Scientist: The target is a C_GCAxxG_C_C family protein from Rhodospirillales: MSERIETAIEIFGPENCNCSQAVAVAFGEDVGMEKPMAMDVARGFGGGIGRFGLTCGAVTGALMILGLKVSKDEPDEKKAKAKAYEMAGEFRTKFEARHGTMECKSLVGIDLSTEEGKKLNDEKKITRTLCPDFVRTAAEILDDMV

The starting binder is an antibody Fv: VH: QVQLQESGPGLVAPSQSLSITCTVSGFPLILNNVNWVRQPPGKGLEWLGMIWPAGRTSYNSALKSRLSISKDNSKSQVFLKMNSLHTDDTARYYCARTKGGETDYWGQGTTLTVSS VL: DIVLTQSPASLSASVGETVTITCRASGNIFNLLAWYQQKQGKSPQLLVYSGSKLADGVPSRFSGSGSGTQYSLKINSLQPEDFGSYYCQHLGAKSSTFGGGTKLEIK

Predicted complex (target, then binder):
């Protein structure tokens, strides 16, 4: 297992990093993003964009890394945009093949934006149990692409 | 250490329903996908569907209207139900674990014969 | 849905030969492809996943390759225990499908 993959999983633990921060920090230096910037830029994407259950934070963190990778490799803006979208599509297809969706709410089976969902999550530790696998998947796909 | 075991009725009449249980050990269902696959006698493998860790399901589109997959995480059991059986549903039915994109452990399978 | 066309449907070969089985997908599957061996009366066993990654315990004479829509399983230096049936599988988000299978028989 790549050192970056294990780092993403370790960062996601109890040290207050969300999935997006964990992925962005673990891969950020390889694409020219230092840890403080990665923490800051990715902060709002936890819980499927601020706990609303939208796109999984591991996915949004990965897309930030892919965007920076493209910027390093492709100076032409039109080609850079086209390449970034192509890489996002490949990432999406691979992530969805493993987990069925990129939507946080669907991935974890609860709505964290509701009192019922938050209570159930606190009692059953649902995100703590499931989300490490989403971080691992995103990191594994990135390891092949970056 | 990882094991999957299918159990089902063996023989069922046409138009009736099938219920097969996959009992697993050595891994938690909350962290793993379980697939159902069947194989008619002398024929190839046919994917039926899967259940994701959080309980969502995906089904073979040609069979979706007749299939239902569910699970009980605390009992380590996955259930396959199929309605409106035909004789061409006669097959060996397998459950299999997928983790990390790798479908690495299969049950022995259980044979279903649909016959009047 | 992705359709997999596996070929040949049957193959006879001698011990020590090298054989190749192919699997063509109806669209790009991004290496989301696995290969299985199934011996008569037994459950399928995983050989290759992610297009080219060898499963634990599988002899190195097996190899998977390919990208896009074209994939292959190669068996170098065929052994007596290698005869049986082989299947490719695409693992997609909404569905999965198997190829039609290849029976490998020893001459």
């Amino acid at each position: 297992m790549s050192e970056r993959i294990e780092t993403a999983i370790e960062i996601f633990g109890p040290e207050n990093c969300n999935c997006s921060q964990a992925v962005a920090v673990a891969f950020g230096e390889d694409v020219g993003m230092e840890k403080p910037m990665a923490m800051d830029v990715a902060r709002g994407f936890g819980g499927g964009i601020g706990r609303f259950g939208l796109t999984c934070g591991a996915v949004t963190g990965a897309l930030m890394i892919l965007g920076l990778k493209v910027s390093k490799d492709e100076p032409d803006e039109k080609k850079a945009k086209a390449k970034a979208y192509e890489m996002a599509g490949e990432f999406r297809t691979k992530f969805e093949a493993r987990h069925g969706t990129m939507e946080c709410k669907s991935l974890v089976g609860i709505d964290l934006s509701t009192e019922e969902g938050k209570k159930l999550n606190d009692e059953k530790k649902i995100t703590r149990t499931l989300c490490p696998d989403f971080v691992r998947t995103a990191a594994e796909i990135l390891d092949d692409m970056v | 250490q990882v094991q999957l075991q299918e159990s089902g009725p063996g023989l069922v009449a046409p138009s009736q329903s099938l219920s097969i249980t996959c009992t697993v050990s050595g891994f938690p269902l909350i962290l793993n996908n379980v697939n159902w696959v069947r194989q008619p006698p002398g024929k190839g493998l046919e994917w039926l569907g899967m259940i994701w860790p959080a309980g969502r399901t995906s089904y073979n589109s040609a069979l979706k209207s007749r299939l239902s997959i569910s699970k009980d995480n605390s009992k380590s059991q996955v259930f396959l139900k199929m309605n409106s059986l035909h004789t061409d549903d006669t097959a060996r039915y397998y459950c299999a674990r997928t983790k990390g994109g790798e479908t690495d452990y299969w049950g022995q399978g259980t044979t279903l014969t649909v016959s009047s | 849905d992705i359709v997999l066309t596996q070929s040949p449907a049957s193959l006879s070969a001698s011990v020590g030969e090298t054989v190749t089985i192919t699997c063509r997908a109806s669209g790009n599957i991004f290496n989301l492809l696995a290969w299985y061996q199934q011996k008569q009366g037994k459950s399928p066993q995983l050989l290759v996943y992610s297009g080219s990654k060898l499963a634990d315990g599988v002899p190195s004479r097996f190899s998977g390759s390919g990208s896009g829509t074209q994939y292959s399983l190669k068996i170098n230096s065929l052994q007596p225990e290698d005869f049986g049936s082989y299947y490719c599988q695409h693992l997609g988000a909404k569905s999965s499908t198997f190829g039609g299978g290849t029976k490998l028989e020893i001459k």

Where do they meet?

Colleague: On a mostly helical patch of the target. The light chain lies against Glu90, Thr93, Glu96 and Ala97, while the heavy chain covers Arg98, His99, the loop residues Gly100 and Thr101, and nearby Ser106, Val108 and Thr129. H: and L: mark the antibody's heavy and light chains, each numbered sequentially, and residues without a prefix are the target's. All the structures and outcomes here are computed, and none is measured.

Scientist: Call the best design so far the template, and compare each mutant with it. What do H:Arg56Ile and H:Ser58Arg do together in CDR-H2?

Colleague: The pair is predicted to be advantageous and becomes the template. H:Arg56 hydrogen-bonds to the backbone of His99 and Ser106. Isoleucine gives up those bonds but still rests against Gly100 and Thr101, and H:Arg58 grazes Gly100, where serine has no steady contact. Elsewhere, H:Trp52 trades its packing against Arg98 for hydrogen bonds to the backbone of Ala97 and Arg98, L:Ala93 reaches Ala97, and CDR-H1 loses Thr129. The antibody seems to settle differently, and neither swap can take the credit alone.

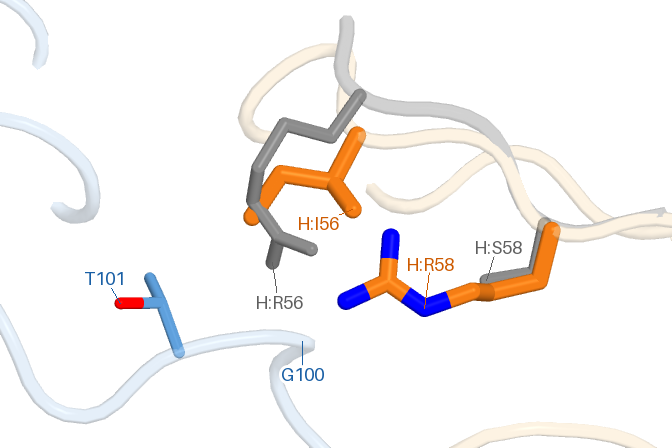
H:Arg56Ile and H:Ser58Arg near target Gly100 and Thr101, with the old binder laid onto the new pose, old side chains in gray, new ones in orange and target residues in blue. In every panel, a dashed line is a polar contact in that particular model; a bond that most other predictions lack is treated as absent in the text.

Scientist: And H:Trp52Phe, in the same loop?

Colleague: That is predicted to be advantageous too, so it carries forward. Phenylalanine cannot make tryptophan's hydrogen bonds, but it keeps His99 and Gly100 and adds packing against Arg98. Meanwhile H:Arg58 gains a hydrogen bond to the Gly100 backbone. Glycine leaves the main chain exposed, and I infer that the smaller ring fits this shallow surface more comfortably.

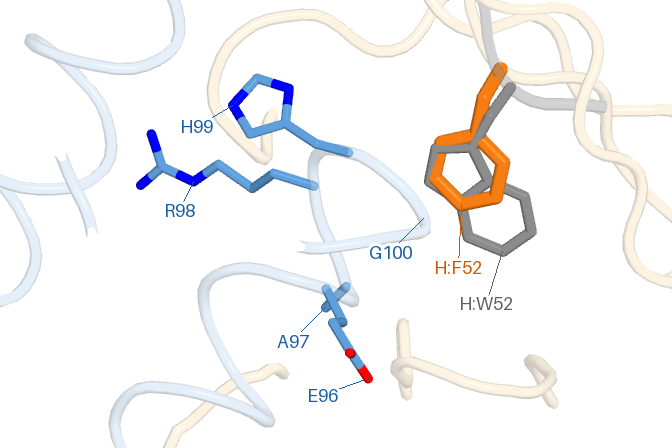
H:Trp52Phe beside target Glu96, Ala97, Arg98, His99 and Gly100.

Scientist: What about L:Phe30Leu in CDR-L1?

Colleague: It is predicted to be tolerated, with no real change, so the template stays. Phenylalanine lies across Glu90, Thr93 and Lys94, and leucine keeps all but Lys94. A medium-sized hydrophobic side chain appears sufficient on this helix face.

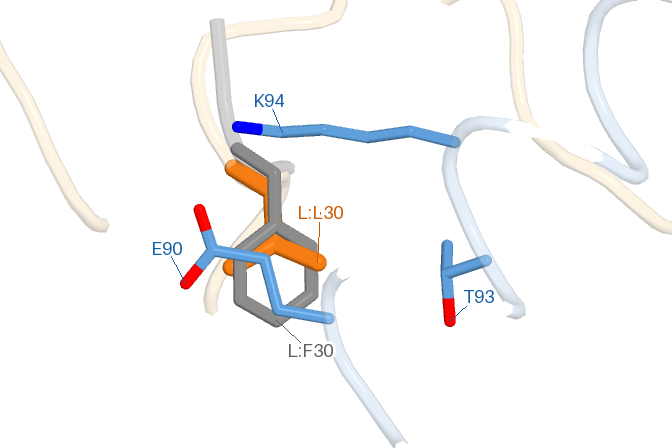
L:Phe30Leu beside target Glu90, Thr93 and Lys94.

Scientist: Suppose H:Thr57Ile in CDR-H2 comes with L:Ala93Pro in CDR-L3.

Colleague: The prediction is that they are tolerated, and the template is unchanged. Neither residue at H:57 steadily touches the target. L:Ala93 sits against Glu96, and proline's ring extends that contact to Thr93 and Ala97, yet the wider footprint brings the pair no clear gain.

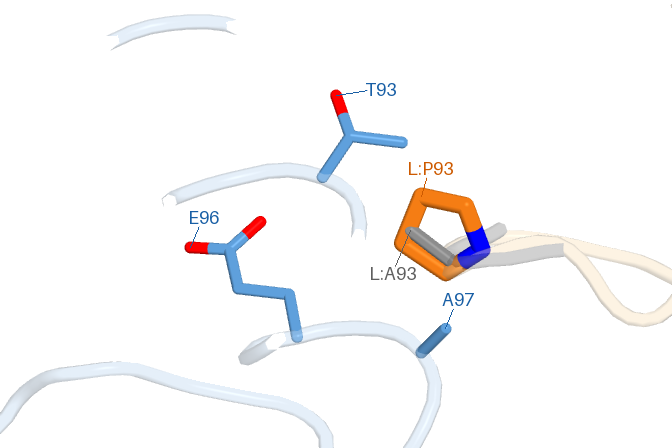
L:Ala93Pro beside target Thr93, Glu96 and Ala97.

Scientist: How does a mutant with H:Phe52Tyr, L:Phe30Val, L:Gly92Glu and L:Ala93Tyr fare?

Colleague: It is predicted to be severely damaging. No reliable bound arrangement emerges, so the new contacts are unknown. In the template, H:Phe52 covers Arg98 to Gly100, L:Phe30 lies along the helix, and L:Gly92 and L:Ala93 sit by Ala97 and Glu96. Enlarging those small CDR-L3 residues could crowd the helix, and glutamate might repel Glu96, but no single swap can be blamed.

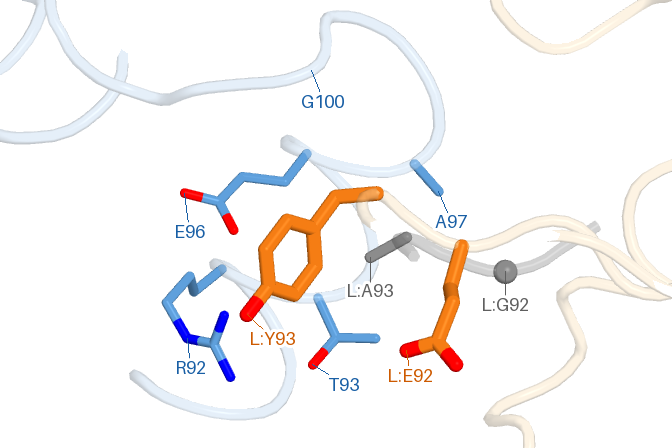
L:Ala93Tyr and L:Gly92Glu with target Arg92, Thr93, Glu96, Ala97 and Gly100.

Scientist: What happens with H:Gly100Trp in CDR-H3?

Colleague: That swap is predicted to be damaging. The antibody's glycine only brushes Arg98, whereas tryptophan presses against it. Aromatic rings often pair well with arginine, so the contact doesn't explain the setback. Perhaps the loop needs glycine's flexibility or struggles to accommodate the bulk.

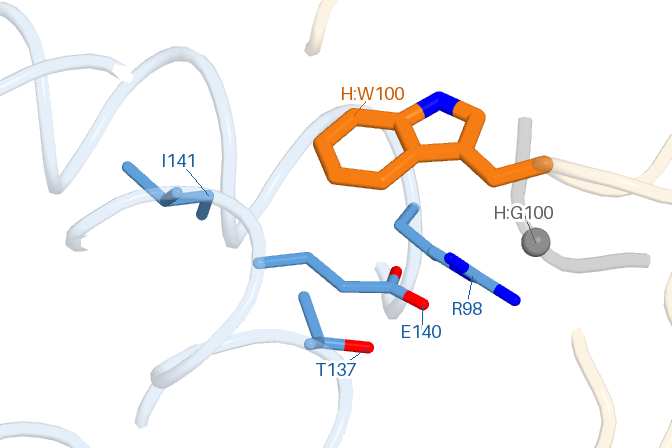
H:Gly100Trp with target Arg98, Thr137, Glu140 and Ile141.

Scientist: And H:Ile56Val, back in CDR-H2?

Colleague: Also predicted to be damaging. Isoleucine rests firmly on the target's Gly100 and Thr101, while valine, a carbon shorter, only skims them and Ser106. H:Leu31 regains Thr129, but that doesn't compensate. The position seems to need enough reach to cover the target's loop.

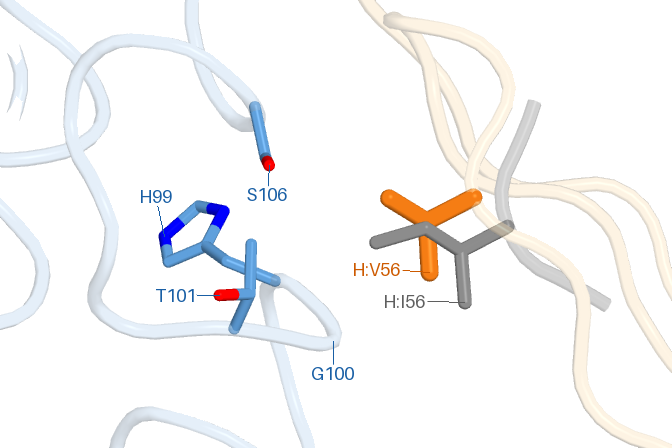
H:Ile56Val near target His99, Gly100, Thr101 and Ser106.

Scientist: What does L:Gly92Ala do in CDR-L3?

Colleague: It is predicted to be severely damaging. Both residues make only glancing contact with Ala97, so the local contacts say little about why. L:Leu32 gains Thr93 and H:Ile56 loses Gly100, suggesting a shift across the interface. My inference is that this position lacks room for even a methyl group, or needs a backbone shape that favors glycine.

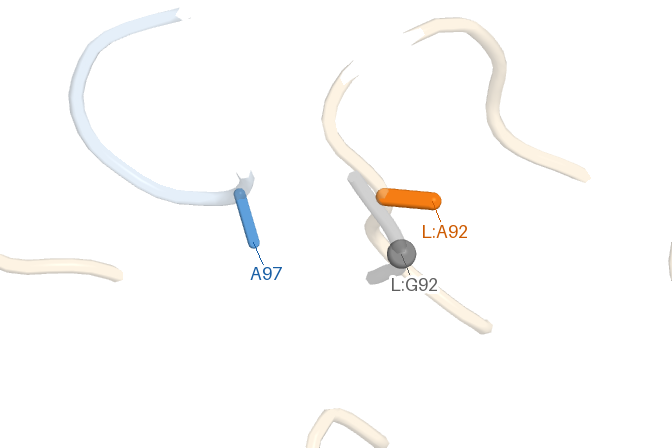
L:Gly92Ala beside target Ala97.

Scientist: Take H:Asn33Glu, H:Ile56Leu, L:Gly92Ser and L:Ala93Phe together.

Colleague: The combination is predicted to be heavily damaging, and the antibody cannot be placed with any certainty. In the template, H:Asn33 of CDR-H1 hydrogen-bonds to the Arg98 backbone, and glutamate cannot donate such a bond. Leucine changes the shape that meets Gly100 and Thr101, and both CDR-L3 residues grow beside Glu96 and Ala97. Losing L:Gly92 is a plausible contributor, given the alanine result, but this mutant doesn't isolate it.

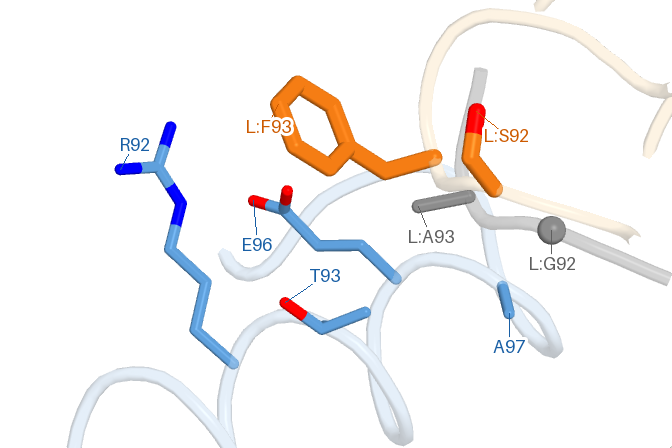
L:Ala93Phe and L:Gly92Ser with target Arg92, Thr93, Glu96 and Ala97.

Scientist: How about H:Phe52Leu with L:Phe30His, L:Leu32Val and L:Leu91Tyr?

Colleague: Predicted to be severely damaging, again without a trustworthy model of the complex. The swaps remove the ring over Arg98 to Gly100 and put a more polar one where L:Phe30 meets the helix. They also shorten L:Leu32 of CDR-L1, which lies against Lys94 and Ala97, and enlarge L:Leu91 of CDR-L3, which just reaches Ala97. Any of these could spoil the fit.

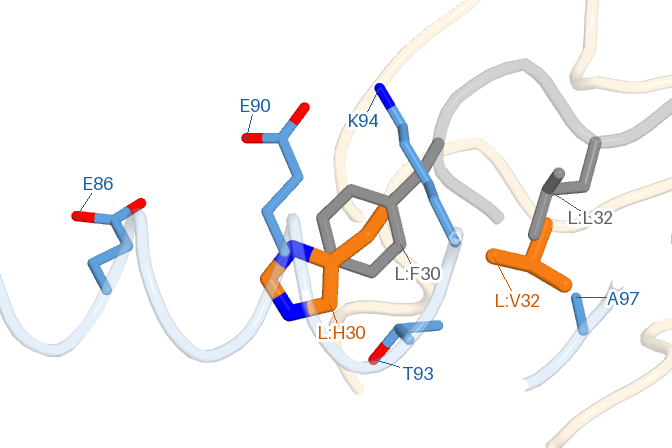
L:Phe30His and L:Leu32Val with target Glu86, Glu90, Thr93, Lys94 and Ala97.

Scientist: What if H:Lys99Arg in CDR-H3 accompanies L:Phe30Leu?

Colleague: The pair is predicted to be tolerated but no better, so it isn't kept. Lysine has only a faint contact with Asp133, while arginine forms a salt bridge with it. On the other hand, both L:30 and L:Leu32 lose Lys94, and H:Ile56 loses Gly100. The losses may offset the bridge, or a bridge exposed to water may simply add little.

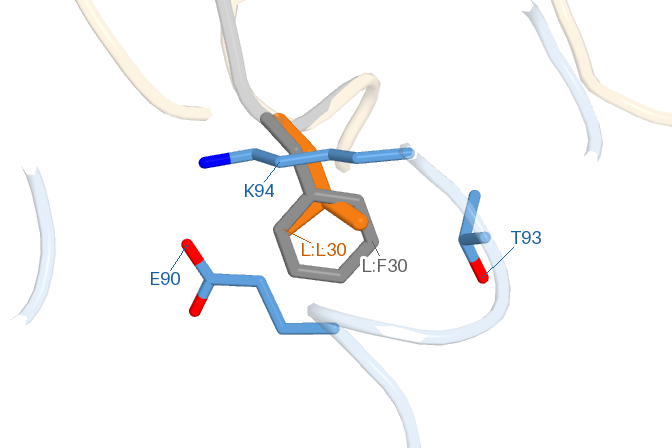
L:Phe30Leu, from the mutant that also has H:Lys99Arg, beside target Glu90, Thr93 and Lys94.

Scientist: And L:Ala93Pro alone?

Colleague: It is predicted to be tolerated, leaving the template as it is. The contact again spreads from Glu96 to include Thr93 and Ala97. Proline's compact ring seems to fit against the helix without offering a benefit by itself.

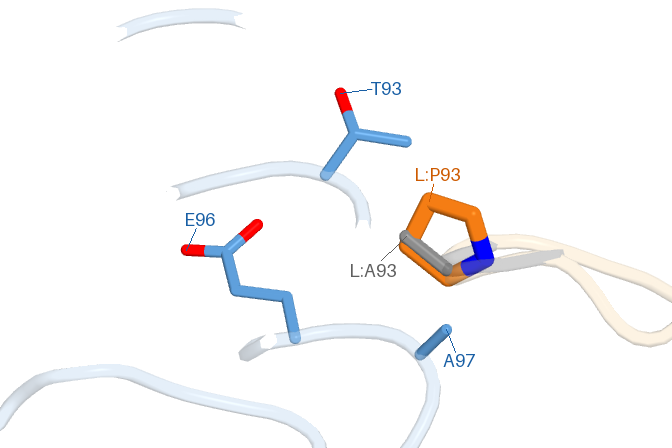
L:Ala93Pro as a single swap beside target Thr93, Glu96 and Ala97.

Scientist: What comes of H:Phe52Leu, H:Gly100Asn, L:Phe30Ile and L:Ala93Ser?

Colleague: They are predicted to be strongly damaging, and how this mutant would sit on the target is unresolved. It loses the rings that cover Arg98 to Gly100 and Glu90 to Lys94, replaces the flexible glycine near Arg98, and adds a hydroxyl by Glu96. Every mutant so far that replaces H:Phe52 fares badly, but each carries other swaps, so the ring's role remains an inference.

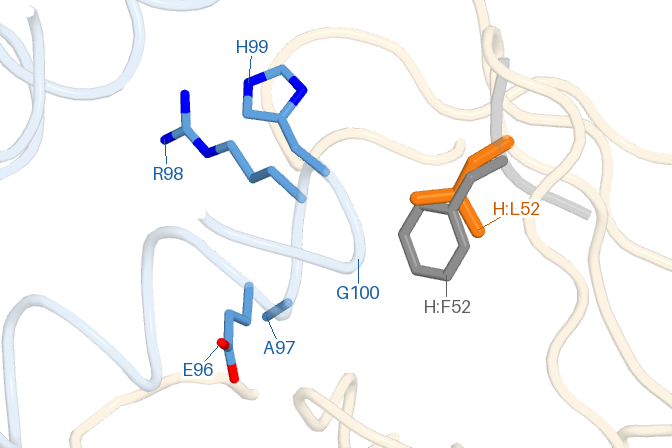
H:Phe52Leu with target Glu96, Ala97, Arg98, His99 and Gly100.

Scientist: What about L:Leu91Phe in CDR-L3?

Colleague: The prediction is that it is damaging. The ring touches Ala97 as lightly as leucine does, and H:Ile56 loses Gly100. That loss also occurs in a tolerated mutant, so it is an incomplete explanation. Extra bulk here may disturb how the loops sit together.

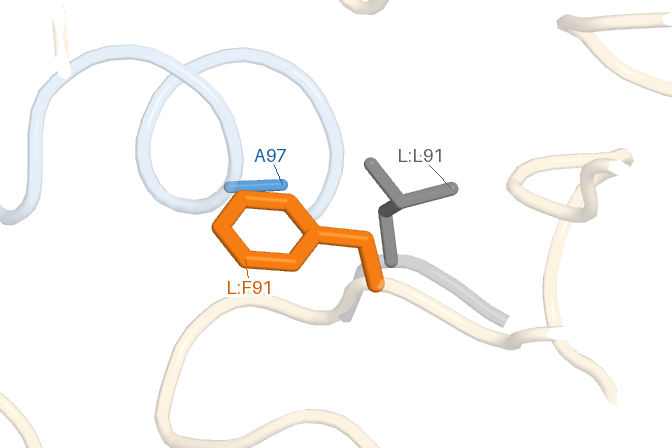
L:Leu91Phe beside target Ala97.

Scientist: And H:Pro53Ala and H:Ala54Asn in CDR-H2, together with L:Phe30Leu and L:Ala93Pro?

Colleague: This mutant is predicted to be advantageous and becomes the template. H:Ala54 only grazes Ser106 and Leu107, whereas asparagine lies against Leu107 and hydrogen-bonds to the His99 backbone. Neither residue at H:53 has a steady contact, though removing proline may relax the loop. L:Leu30 keeps Glu90 and Thr93, L:Pro93 spans Thr93, Glu96 and Ala97, and both L:30 and L:Leu32 let go of Lys94. Each light-chain swap is neutral alone, which points toward CDR-H2, but the swaps could be cooperating.

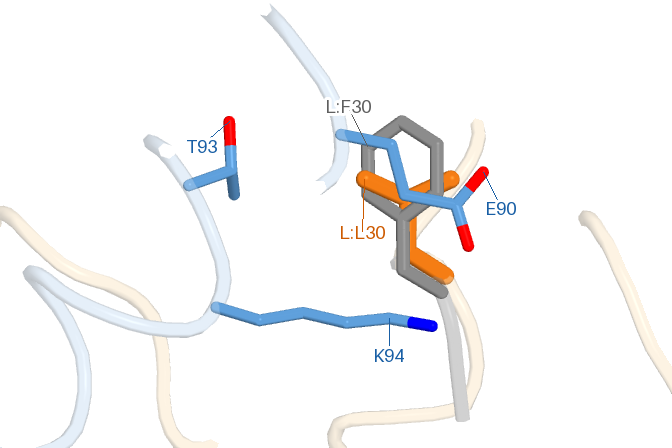
L:Phe30Leu, from the mutant that also has H:Pro53Ala, H:Ala54Asn and L:Ala93Pro, beside target Glu90, Thr93 and Lys94.

Scientist: Which design is best overall?

Colleague: That one, which is predicted to be far better than the start and has a confidently modelled interface. It carries H:Trp52Phe, H:Pro53Ala, H:Ala54Asn, H:Arg56Ile, H:Ser58Arg, L:Phe30Leu and L:Ala93Pro.

Its sequence is: VH: QVQLQESGPGLVAPSQSLSITCTVSGFPLILNNVNWVRQPPGKGLEWLGMIFANGITRYNSALKSRLSISKDNSKSQVFLKMNSLHTDDTARYYCARTKGGETDYWGQGTTLTVSS VL: DIVLTQSPASLSASVGETVTITCRASGNILNLLAWYQQKQGKSPQLLVYSGSKLADGVPSRFSGSGSGTQYSLKINSLQPEDFGSYYCQHLGPKSSTFGGGTKLEIK

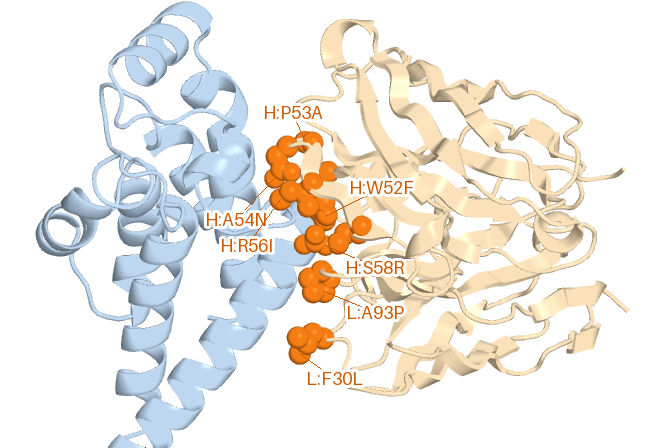
The whole final complex, with the target in pale blue, the binder in pale orange and the side chains that differ from the start as orange spheres.

Scientist: So what does this target want from a binder?

Colleague: The predictions favor a close fit to the stretch from Arg98 to Thr101. In the best design, H:Asn33, H:Asn54 and H:Arg58 hydrogen-bond to the backbone of Arg98, His99 and Gly100, respectively. Hydrophobic side chains cover the same stretch, with phenylalanine preferred over tryptophan at H:52 and isoleucine over valine at H:56.

Along the helix from Glu90 to Ala97, they favor modest nonpolar residues: leucine or phenylalanine at L:30, leucine at L:32, and alanine or proline at L:93. H:Leu31 rests against Leu130, and salt bridges join H:Lys99 to Asp133 and L:Lys53 to Asp144, though no swap isolates their value.

They argue against added bulk at L:Leu91 and H:Gly100, and most strongly at L:Gly92, where even alanine is costly. An extra contact is not enough by itself, and the predictions favor keeping the fit of these loops intact.